The binder covered a surface formed by one helix of the target, a thermonuclease family protein, and the loop leading into it. The starting design was a helical minibinder of 78 residues.

Target sequence: MKTILAAVILSGLAALSIPPQPAQARQARFTLCTQGGGENCVVDGDTIWLQGEKIRIADIDTPETHPARCAQEALLGEKATLRLRDLLNQGRFSVQPIKRDRDRYGRKLRILERDGQSLGLILVREGLARPYQGGRRAPWCV

Starting binder sequence: DEELLKEVMMLIRATLRWIAYYYQGKMDKETIKEMAELVKQYIKKLKEHAKKNPDPKAKALVEALEELLAHLEKILAQ

The predicted pose of the binder on its target:
């Protein structure tokens, strides 16, 4: 009942949009992670924190940034990181499990989707990631 | 063009991250040297762009990259 009244009141002002709803309006805004992770932030192009949990985006591999191993990996990795943040902030997305729940480092393995499309594969299409299905990762440095 | 300016902004962010990692002991001077060479290449590109298309943003970004390069060179000289 209090939530319904709050929504009605905000409707009156939301000619203004509804940015600060509880979990029902949209995902919280993603930032770039600082040291030690965060609540909702992007670590690099295939790794995020979502609601305080570290998630590895399972269907892609992106250049490493913490640290990158060469200058070109650093620049491409920064592009992928910023693009992922922007994609996440465009609206709601779903978090899809895969058969394996966590990797050997304890990160949750998930695919992120919007309107039936993987956000990770958008990065692949844009040249910022490679498809990944497990196994050895190809180097980004020569 | 606008894509080059966007790439330069991304390079600045990457360079700052690498400098931070160097001071944390997570990156060596050889890798810093690679970043310095990449920054030099972008300074050259951006100066050539600015000759063709004078733009206060391009000039400001050249100055920012030159400051970052000076810091990278200071690291390399230690």
């Amino acid at each position: 009942m209090k939530t319904i009244l709050a929504a009605v009141i905000l409707s009156g002002l939301a000619a203004l949009s509804i940015p600060p709803q509880p979990a029902q309006a949209r995902q919280a805004r993603f930032t770039l992670c600082t040291q030690g992770g965060g609540e909702n932030c992007v670590v690099d192009g295939d790794t995020i924190w979502l609601q305080g949990e570290k998630i590895r985006i399972a269907d892609i591999d992106t250049p490493e940034t913490h640290p990158a191993r060469c200058a070109q990996e650093a620049l491409l990795g920064e592009k992928a990181t910023l693009r992922l943040r922007d994609l996440l902030n465009q609206g709601r997305f779903s978090v899809q499990p895969i058969k394996r729940d966590r990797d050997r480092y304890g990160r949750k393995l998930r695919i992120l989707e919007r309107d039936g499309q993987s956000l990770g594969l958008i990065l692949v299409r844009e040249g910022l990631a490679r498809p990944y299905q497990g196994g050895r990762r190809a180097p980004w440095c020569v | 063009d606008e894509e080059l300016l966007k790439e330069v902004m991304m390079l600045i962010r990457a360079t700052l991250r690498w400098i931070a990692y160097y001071y944390q002991g997570k990156m060596d001077k050889e890798t810093i040297k690679e970043m310095a060479e990449l920054v030099k290449q972008y300074i050259k590109k951006l100066k050539e762009h600015a000759k063709k298309n004078p733009d206060p943003k391009a000039k400001a970004l050249v100055e920012a990259l030159e400051e970052l390069l000076a810091h990278l060179e200071k690291i390399l000289a230690q």

On the target, the loop ran from Thr65 to Cys70, and the helix presented nonpolar Ala71, Ala74, Leu75 and Leu82 alongside charged Glu78 and Lys79. All structures and changes in binding were computational predictions, not laboratory measurements. At each step, substitutions were made in the best binder so far, termed the template, which was replaced only when a variant outranked it.

## Step 1: Positions 17, 35 and 38

Arg17Tyr, Met35Glu and Leu38Tyr were introduced together. Binder Arg17 had touched target Thr65, hydrogen-bonded to His66 and formed a salt bridge with Glu78; Met35 had grazed target Ala71 and Ala74, and Leu38 had rested on Ala71. The combination was strongly disfavored by the calculation. No reliable binding pose emerged, possibly because the arginine's polar bonds were lost, although the three effects could not be separated.

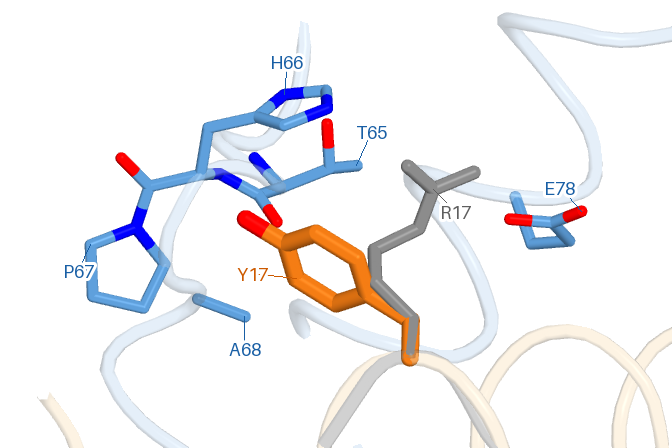
Arg17Tyr overlaid on the template pose near target Thr65 to Ala68 and Glu78, with the old side chain gray, the new orange and the target blue. In every panel, a dashed line is a polar contact in that particular model; a bond that most other predictions lack is treated as absent in the text.

## Step 2: Position 13

Arg13Tyr replaced a side chain of the binder's first helix that lay against target Glu78 and Leu82. Predicted affinity was lower. The variant could not be placed with confidence, but a neutral ring presumably suited the acidic Glu78 less well than arginine did.

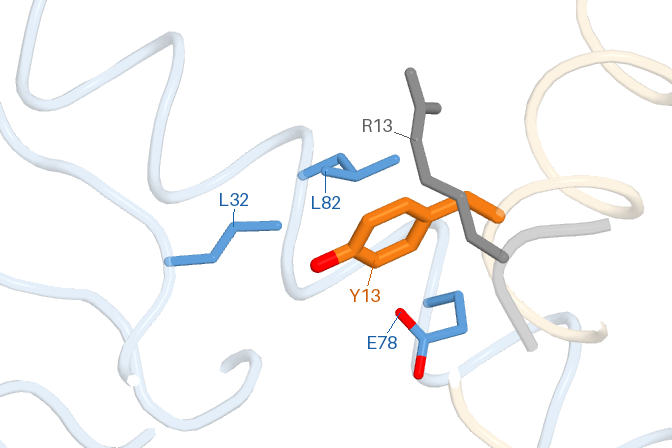
Arg13Tyr beside target Leu32, Glu78 and Leu82.

## Step 3: Positions 11 and 14

Leu11Arg and Ala14Arg altered residues that had, respectively, brushed target Leu75 and sat against target Ala74. The pair was predicted to destabilize the complex. The binding geometry became uncertain; long, charged side chains were probably a poor match for this nonpolar patch.

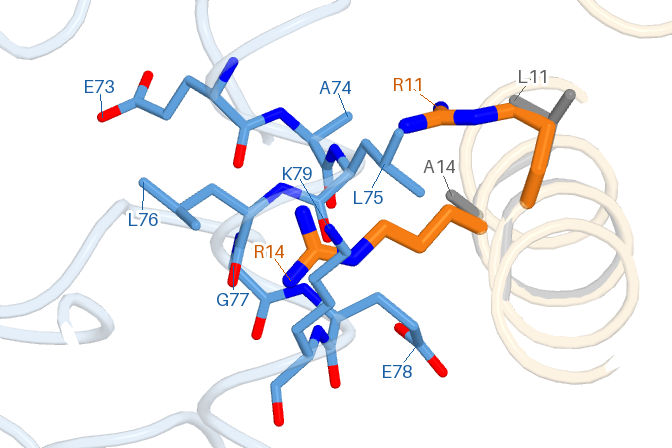
Leu11Arg and Ala14Arg overlaid on the template pose, with target Glu73 to Lys79.

## Step 4: Position 21

Tyr21Lys removed a ring that had leaned on His66 and Pro67 in the target loop. The calculation disfavored the change. No dependable pose remained, suggesting that a flexible lysine could not replace the flat surface that tyrosine offered to histidine and proline.

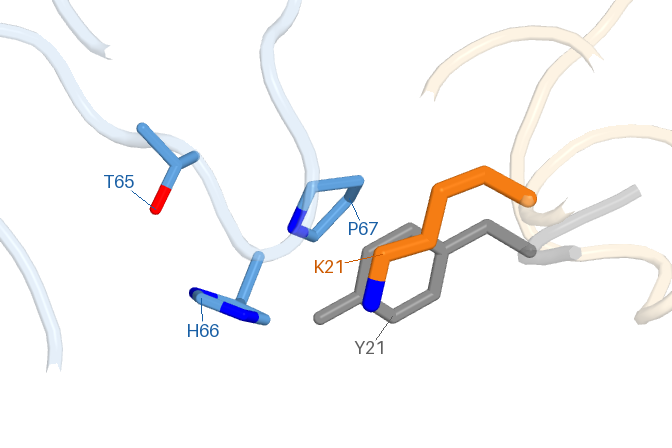
Tyr21Lys beside target Thr65, His66 and Pro67.

## Step 5: Positions 14 and 42

Ala14Tyr was paired with Tyr42Thr, at sites contacting target Ala74 and Leu75, respectively. Predicted affinity was much lower. The new contacts could not be assigned, and either crowding near Ala74 or loss of cover over Leu75 might have been responsible.

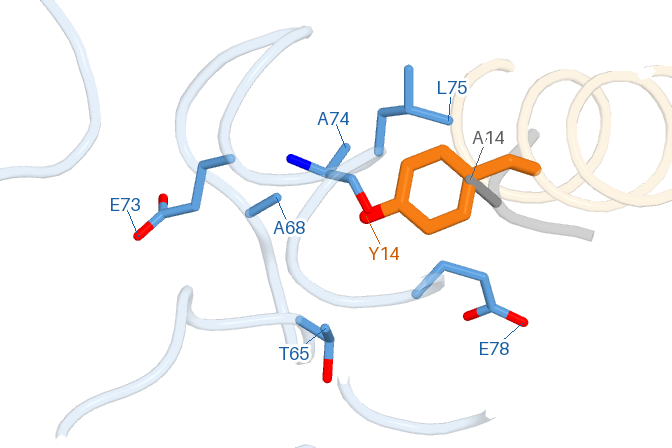
Ala14Tyr with target Thr65, Ala74, Leu75 and Glu78.

## Step 6: Positions 13, 17 and 35

Arg13Val, Arg17Lys and Met35Ile were combined. The arginines had together engaged target Thr65, His66, Glu78 and Leu82, while the methionine had only skimmed Ala71 and Ala74. This variant was disfavored by the calculation. Its placement was unresolved, and removal of a positive charge near Glu78 was one possible cause.

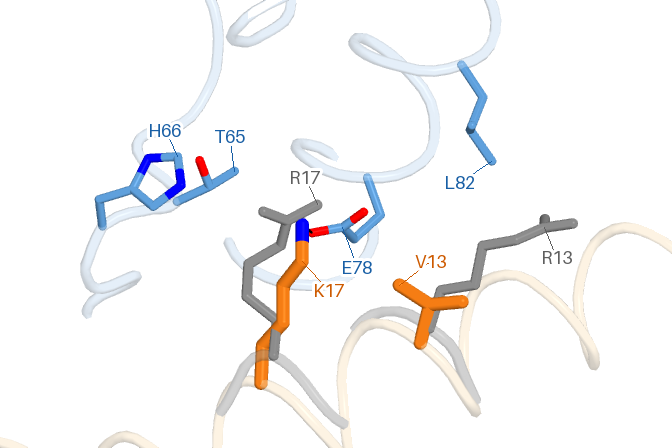
Arg13Val and Arg17Lys with target Thr65, His66, Glu78 and Leu82.

## Step 7: Position 18

Trp18Phe reduced the size of an aromatic residue lying across target Ala68, Cys70, Ala71 and Ala74. It was predicted to stabilize the complex and entered the template. Phe18 retained the contacts with Cys70, Ala71 and Ala74, while binder Met27 lost its contact with target Pro67. The smaller ring may have fitted more easily where the target loop met the helix.

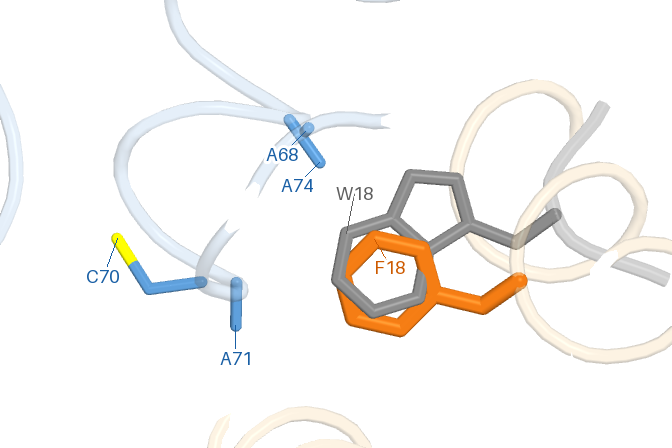
Trp18Phe against target Ala68, Cys70, Ala71 and Ala74.

## Step 8: Positions 14 and 21

Ala14Ile enlarged the residue facing target Ala74, and Tyr21Val shortened the one on target His66 and Pro67. Predicted affinity fell. Ile14 reached target Ala74, Leu75 and Glu78, but Val21 made no persistent contact, and binder Arg17 lost its hydrogen bond to His66. Added packing on the helix apparently did not compensate for a looser hold on the loop.

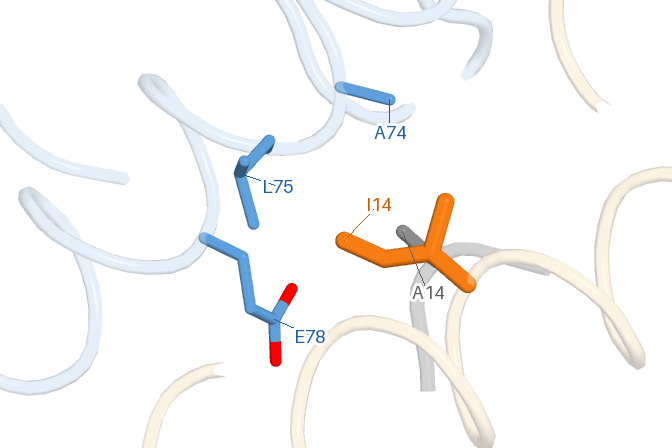
Ala14Ile against target Ala74, Leu75 and Glu78.

## Step 9: Positions 14 and 26

Ala14Ser, opposite target Ala74, accompanied Lys26Phe, at a binder loop site that had scarcely reached target Pro67. Together they were predicted to destabilize the complex greatly. No trustworthy pose was available to explain this. Burying a hydroxyl against a nonpolar surface could have been costly, but the serine was not tested alone.

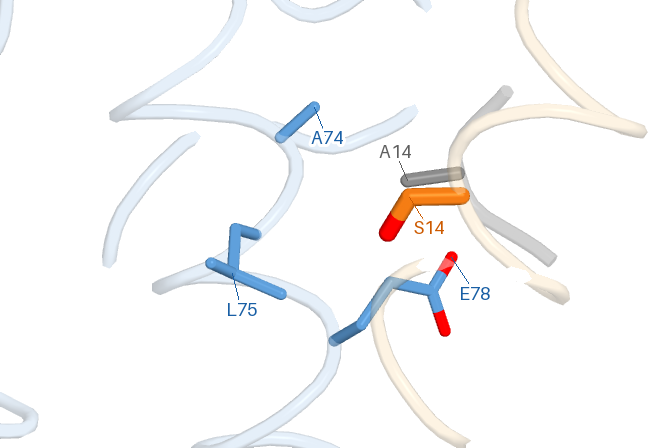
Ala14Ser near target Ala74, Leu75 and Glu78.

## Step 10: Position 10

Met10Asp replaced a methionine packed against target Lys79 and Leu82. The substitution was disfavored by the calculation. Asp10 kept only the Lys79 contact, and the hydrogen bond from binder Arg17 to target His66 disappeared. Despite the neighboring lysine, a carboxylate was probably ill suited to a site near target Glu78 and Leu82.

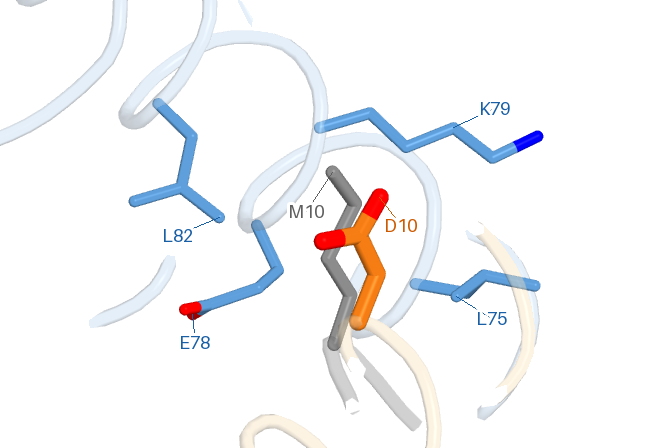
Met10Asp among target Leu75, Glu78, Lys79 and Leu82.

## Step 11: Positions 13 and 38

Arg13Lys changed a residue that formed a salt bridge with target Glu78 in this template, and Leu38Tyr changed one touching target Ala71 and Leu75. The variant had lower predicted affinity. Both new side chains preserved those interactions, so the contacts did not explain the result.

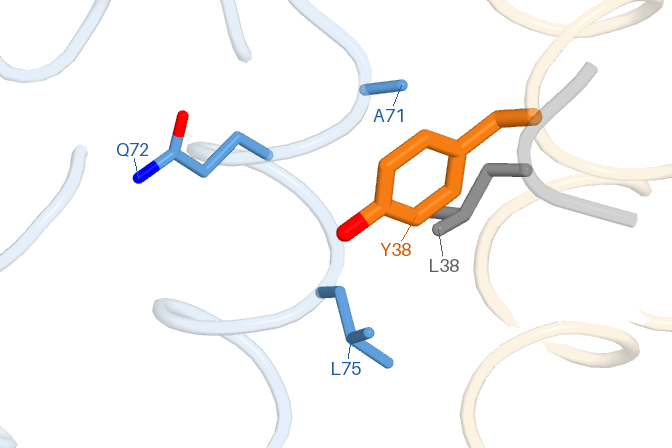
Leu38Tyr beside target Ala71, Gln72 and Leu75.

## Step 12: Positions 18 and 42

Phe18Trp restored tryptophan at the site on target Cys70, Ala71 and Ala74, while Tyr42Ile replaced a ring on target Leu75. The calculation disfavored the pair. Trp18 touched only Ala74, and Ile42 had no stable partner. Binder Met10 and Arg13 gained contacts with target Leu75 and Leu32, respectively, but binder Glu7 and Ala14 lost packing and Arg17 lost its bond to target His66, suggesting that the first helix had shifted.

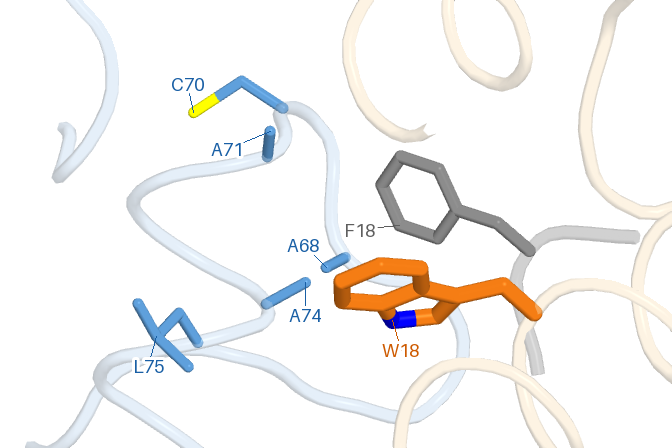
Phe18Trp with target Ala68, Cys70, Ala71, Ala74 and Leu75.

## Step 13: Position 13

Arg13Ala truncated a side chain that both packed and paired its charge with target Glu78. Predicted affinity dropped sharply. The binder no longer adopted a well-defined pose, consistent with a need for a long, positively charged residue here.

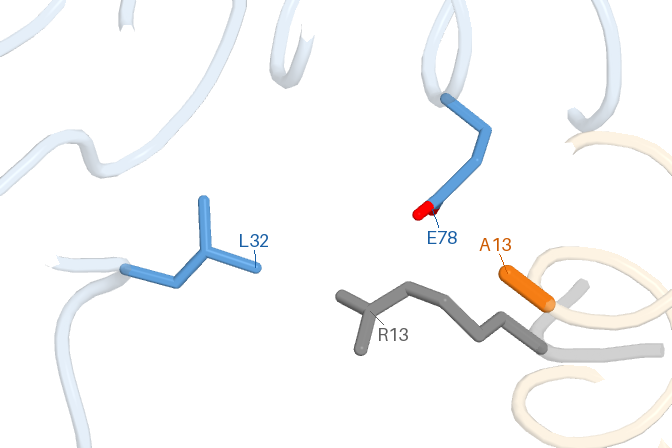
Arg13Ala near target Leu32 and Glu78.

## Step 14: Position 21

Tyr21Glu put an acid in place of the ring covering target His66 and Pro67. It was predicted to destabilize the complex severely. No convincing pose was found. As with lysine and valine at this position, the loss of aromatic packing was a likely factor.

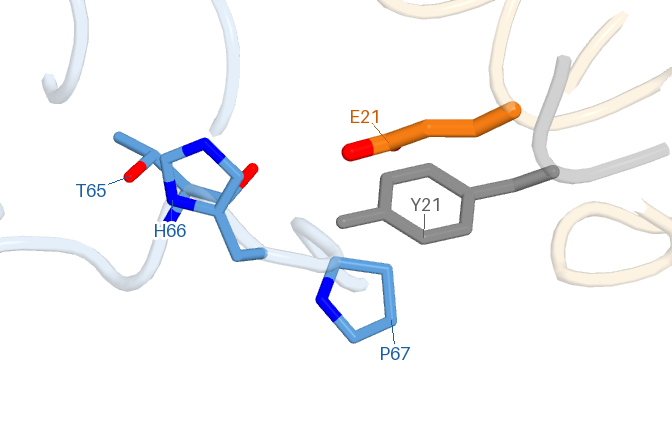
Tyr21Glu beside target Thr65, His66 and Pro67.

## Step 15: Positions 6 and 10

Lys6Phe was combined with Met10Ala. The lysine had made no lasting target contact, whereas the methionine had lain on target Lys79 and Leu82. The calculation strongly favored this variant, which became the template. Phe6 packed against target Lys79, Leu82 and Arg83, and Ala10 against Glu78 and Lys79. Binder Arg13 also reached target Leu32, while Arg17 gained packing on target His66 and a hydrogen bond to the Thr65 backbone. The ring plausibly extended the interface while alanine let the helix settle closer, although neither substitution was isolated.

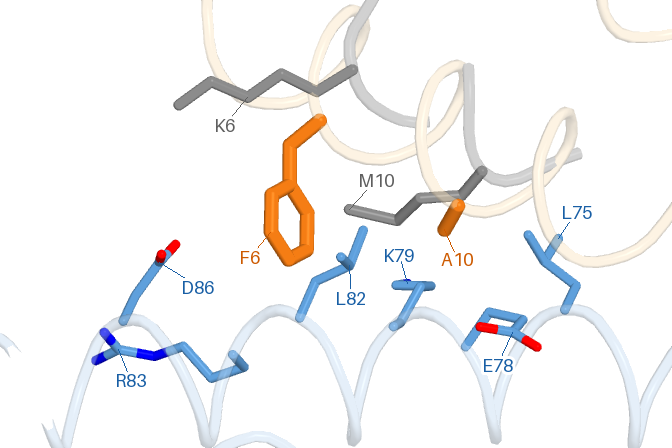
Lys6Phe and Met10Ala along target Glu78, Lys79, Leu82 and Arg83.

## Step 16: Positions 16, 17 and 63

Leu16Gln, Arg17Lys and Glu63Ala were made together. Of the original residues, only the arginine had steadily engaged the target, at Thr65, His66 and Glu78. Predicted affinity was higher, and all three were carried forward. Lys17 gave up Thr65 but kept the His66 hydrogen bond and Glu78 salt bridge, and added packing on Glu78. Lysine may have fitted well between these partners, though Gln16 and Ala63, still without steady contacts, could have contributed indirectly.

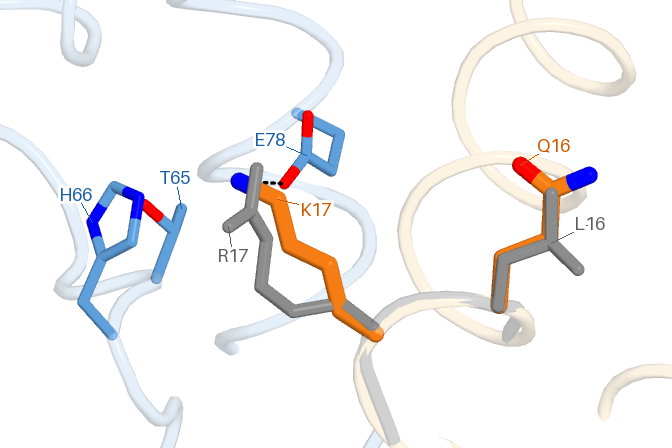
Arg17Lys and Leu16Gln with target Thr65, His66 and Glu78.

## Step 17: Positions 10 and 14

Ala10Trp and Ala14His placed rings where methyl groups had met the target, the first at Glu78 and Lys79 and the second at Ala74. The pair was heavily disfavored by the calculation. The binder could not be positioned reliably, perhaps because the bulk held the two helices apart.

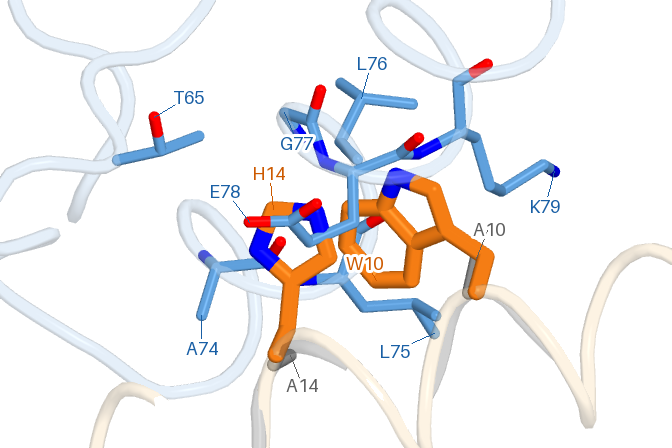
Ala10Trp and Ala14His overlaid on the template pose, with target Thr65 and Ala74 to Lys79.

## Step 18: Positions 6, 10 and 17

Phe6Ala, Ala10Gln and Lys17Arg were combined. Phe6 had covered target Lys79, Leu82 and Arg83, Ala10 had touched Glu78 and Lys79, and Lys17 had linked His66 and Glu78. Predicted affinity was far lower. Ala6 made no steady contact and Gln10 touched only Lys79, although Arg17 kept both polar bonds. Binder Arg13 and Leu38 lost target Leu32 and Leu75, respectively. Reduced nonpolar packing seemed the likeliest cause.

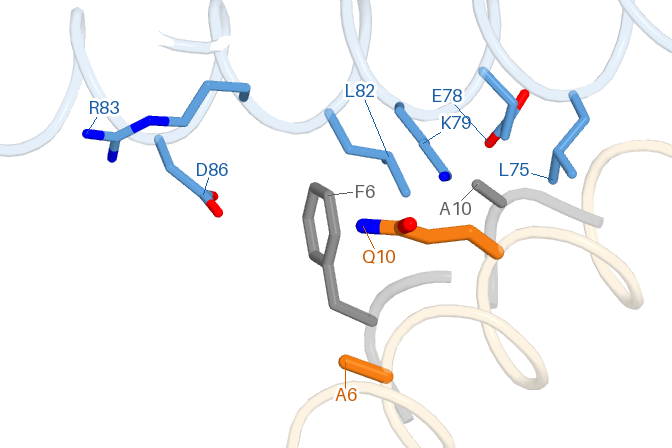
Phe6Ala and Ala10Gln along target Glu78, Lys79, Leu82 and Arg83.

## Step 19: Positions 11, 17 and 35

Leu11Ala, Lys17Ile and Met35Ile altered, in order, contacts with target Leu75, with His66 and Glu78, and with Ala71. The set was predicted to destabilize the complex markedly. Ala11 and Ile17 made only glancing contacts; Ile35 still met Ala71, but binder Leu38 no longer did. Loss of the lysine's hydrogen bond and salt bridge probably compounded the thinner packing.

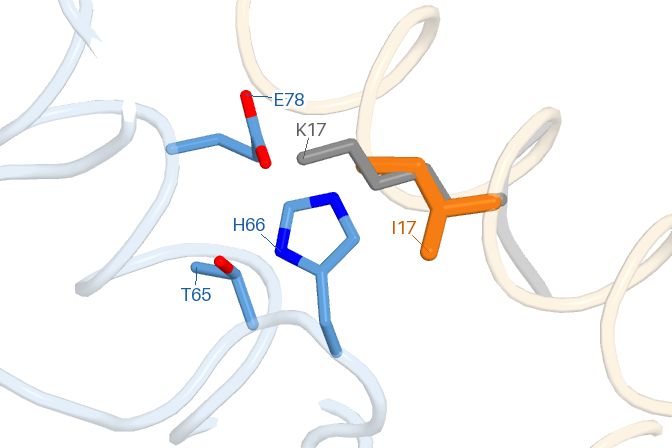
Lys17Ile near target Thr65, His66 and Glu78.

## Final design and interface preferences

The best design was the template from step 16, which carried Lys6Phe, Met10Ala, Leu16Gln, Arg17Lys, Trp18Phe and Glu63Ala. It was strongly favored over the starting binder by the calculation, and its interface was modelled with confidence.

Final binder sequence: DEELLFEVMALIRATQKFIAYYYQGKMDKETIKEMAELVKQYIKKLKEHAKKNPDPKAKALVAALEELLAHLEKILAQ

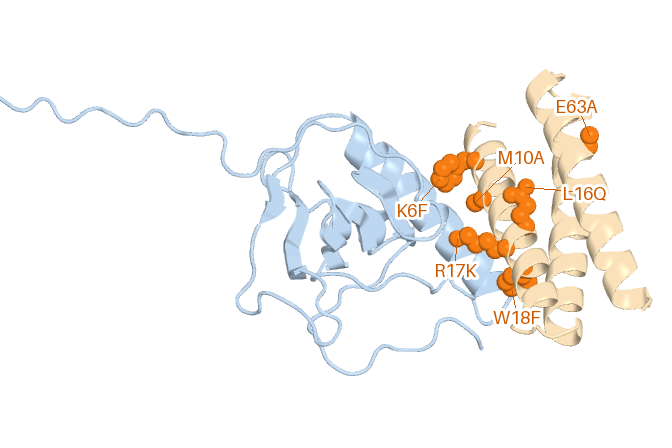
The final complex, with the target pale blue, the binder pale orange and side chains differing from the start as orange spheres.

The predictions favored a first helix bearing three aromatic residues: Phe6 on target Lys79, Leu82 and Arg83, Phe18 on target Ala68, Cys70, Ala71 and Ala74, and Tyr21 on target His66 and Pro67. They also favored long, positive side chains at binder positions 13 and 17, where arginine and lysine both paired with target Glu78 and the lysine hydrogen-bonded to His66. Alanines at positions 10 and 14 appeared to allow close approach to the target helix. Around this core, binder Glu7 paired with target Lys79, and binder Leu11, Met35, Leu38 and Tyr42 covered the nonpolar patch of target Ala71 and Leu75.

Single substitutions in the binder argued against tyrosine or alanine at position 13, either charge at 21, aspartate at 10 and the larger tryptophan at 18. Combined substitutions, which were less conclusive, argued against replacing Ala14, removing the charge at 17, enlarging Ala10 or Leu38, and giving up the rings at 6 and 42.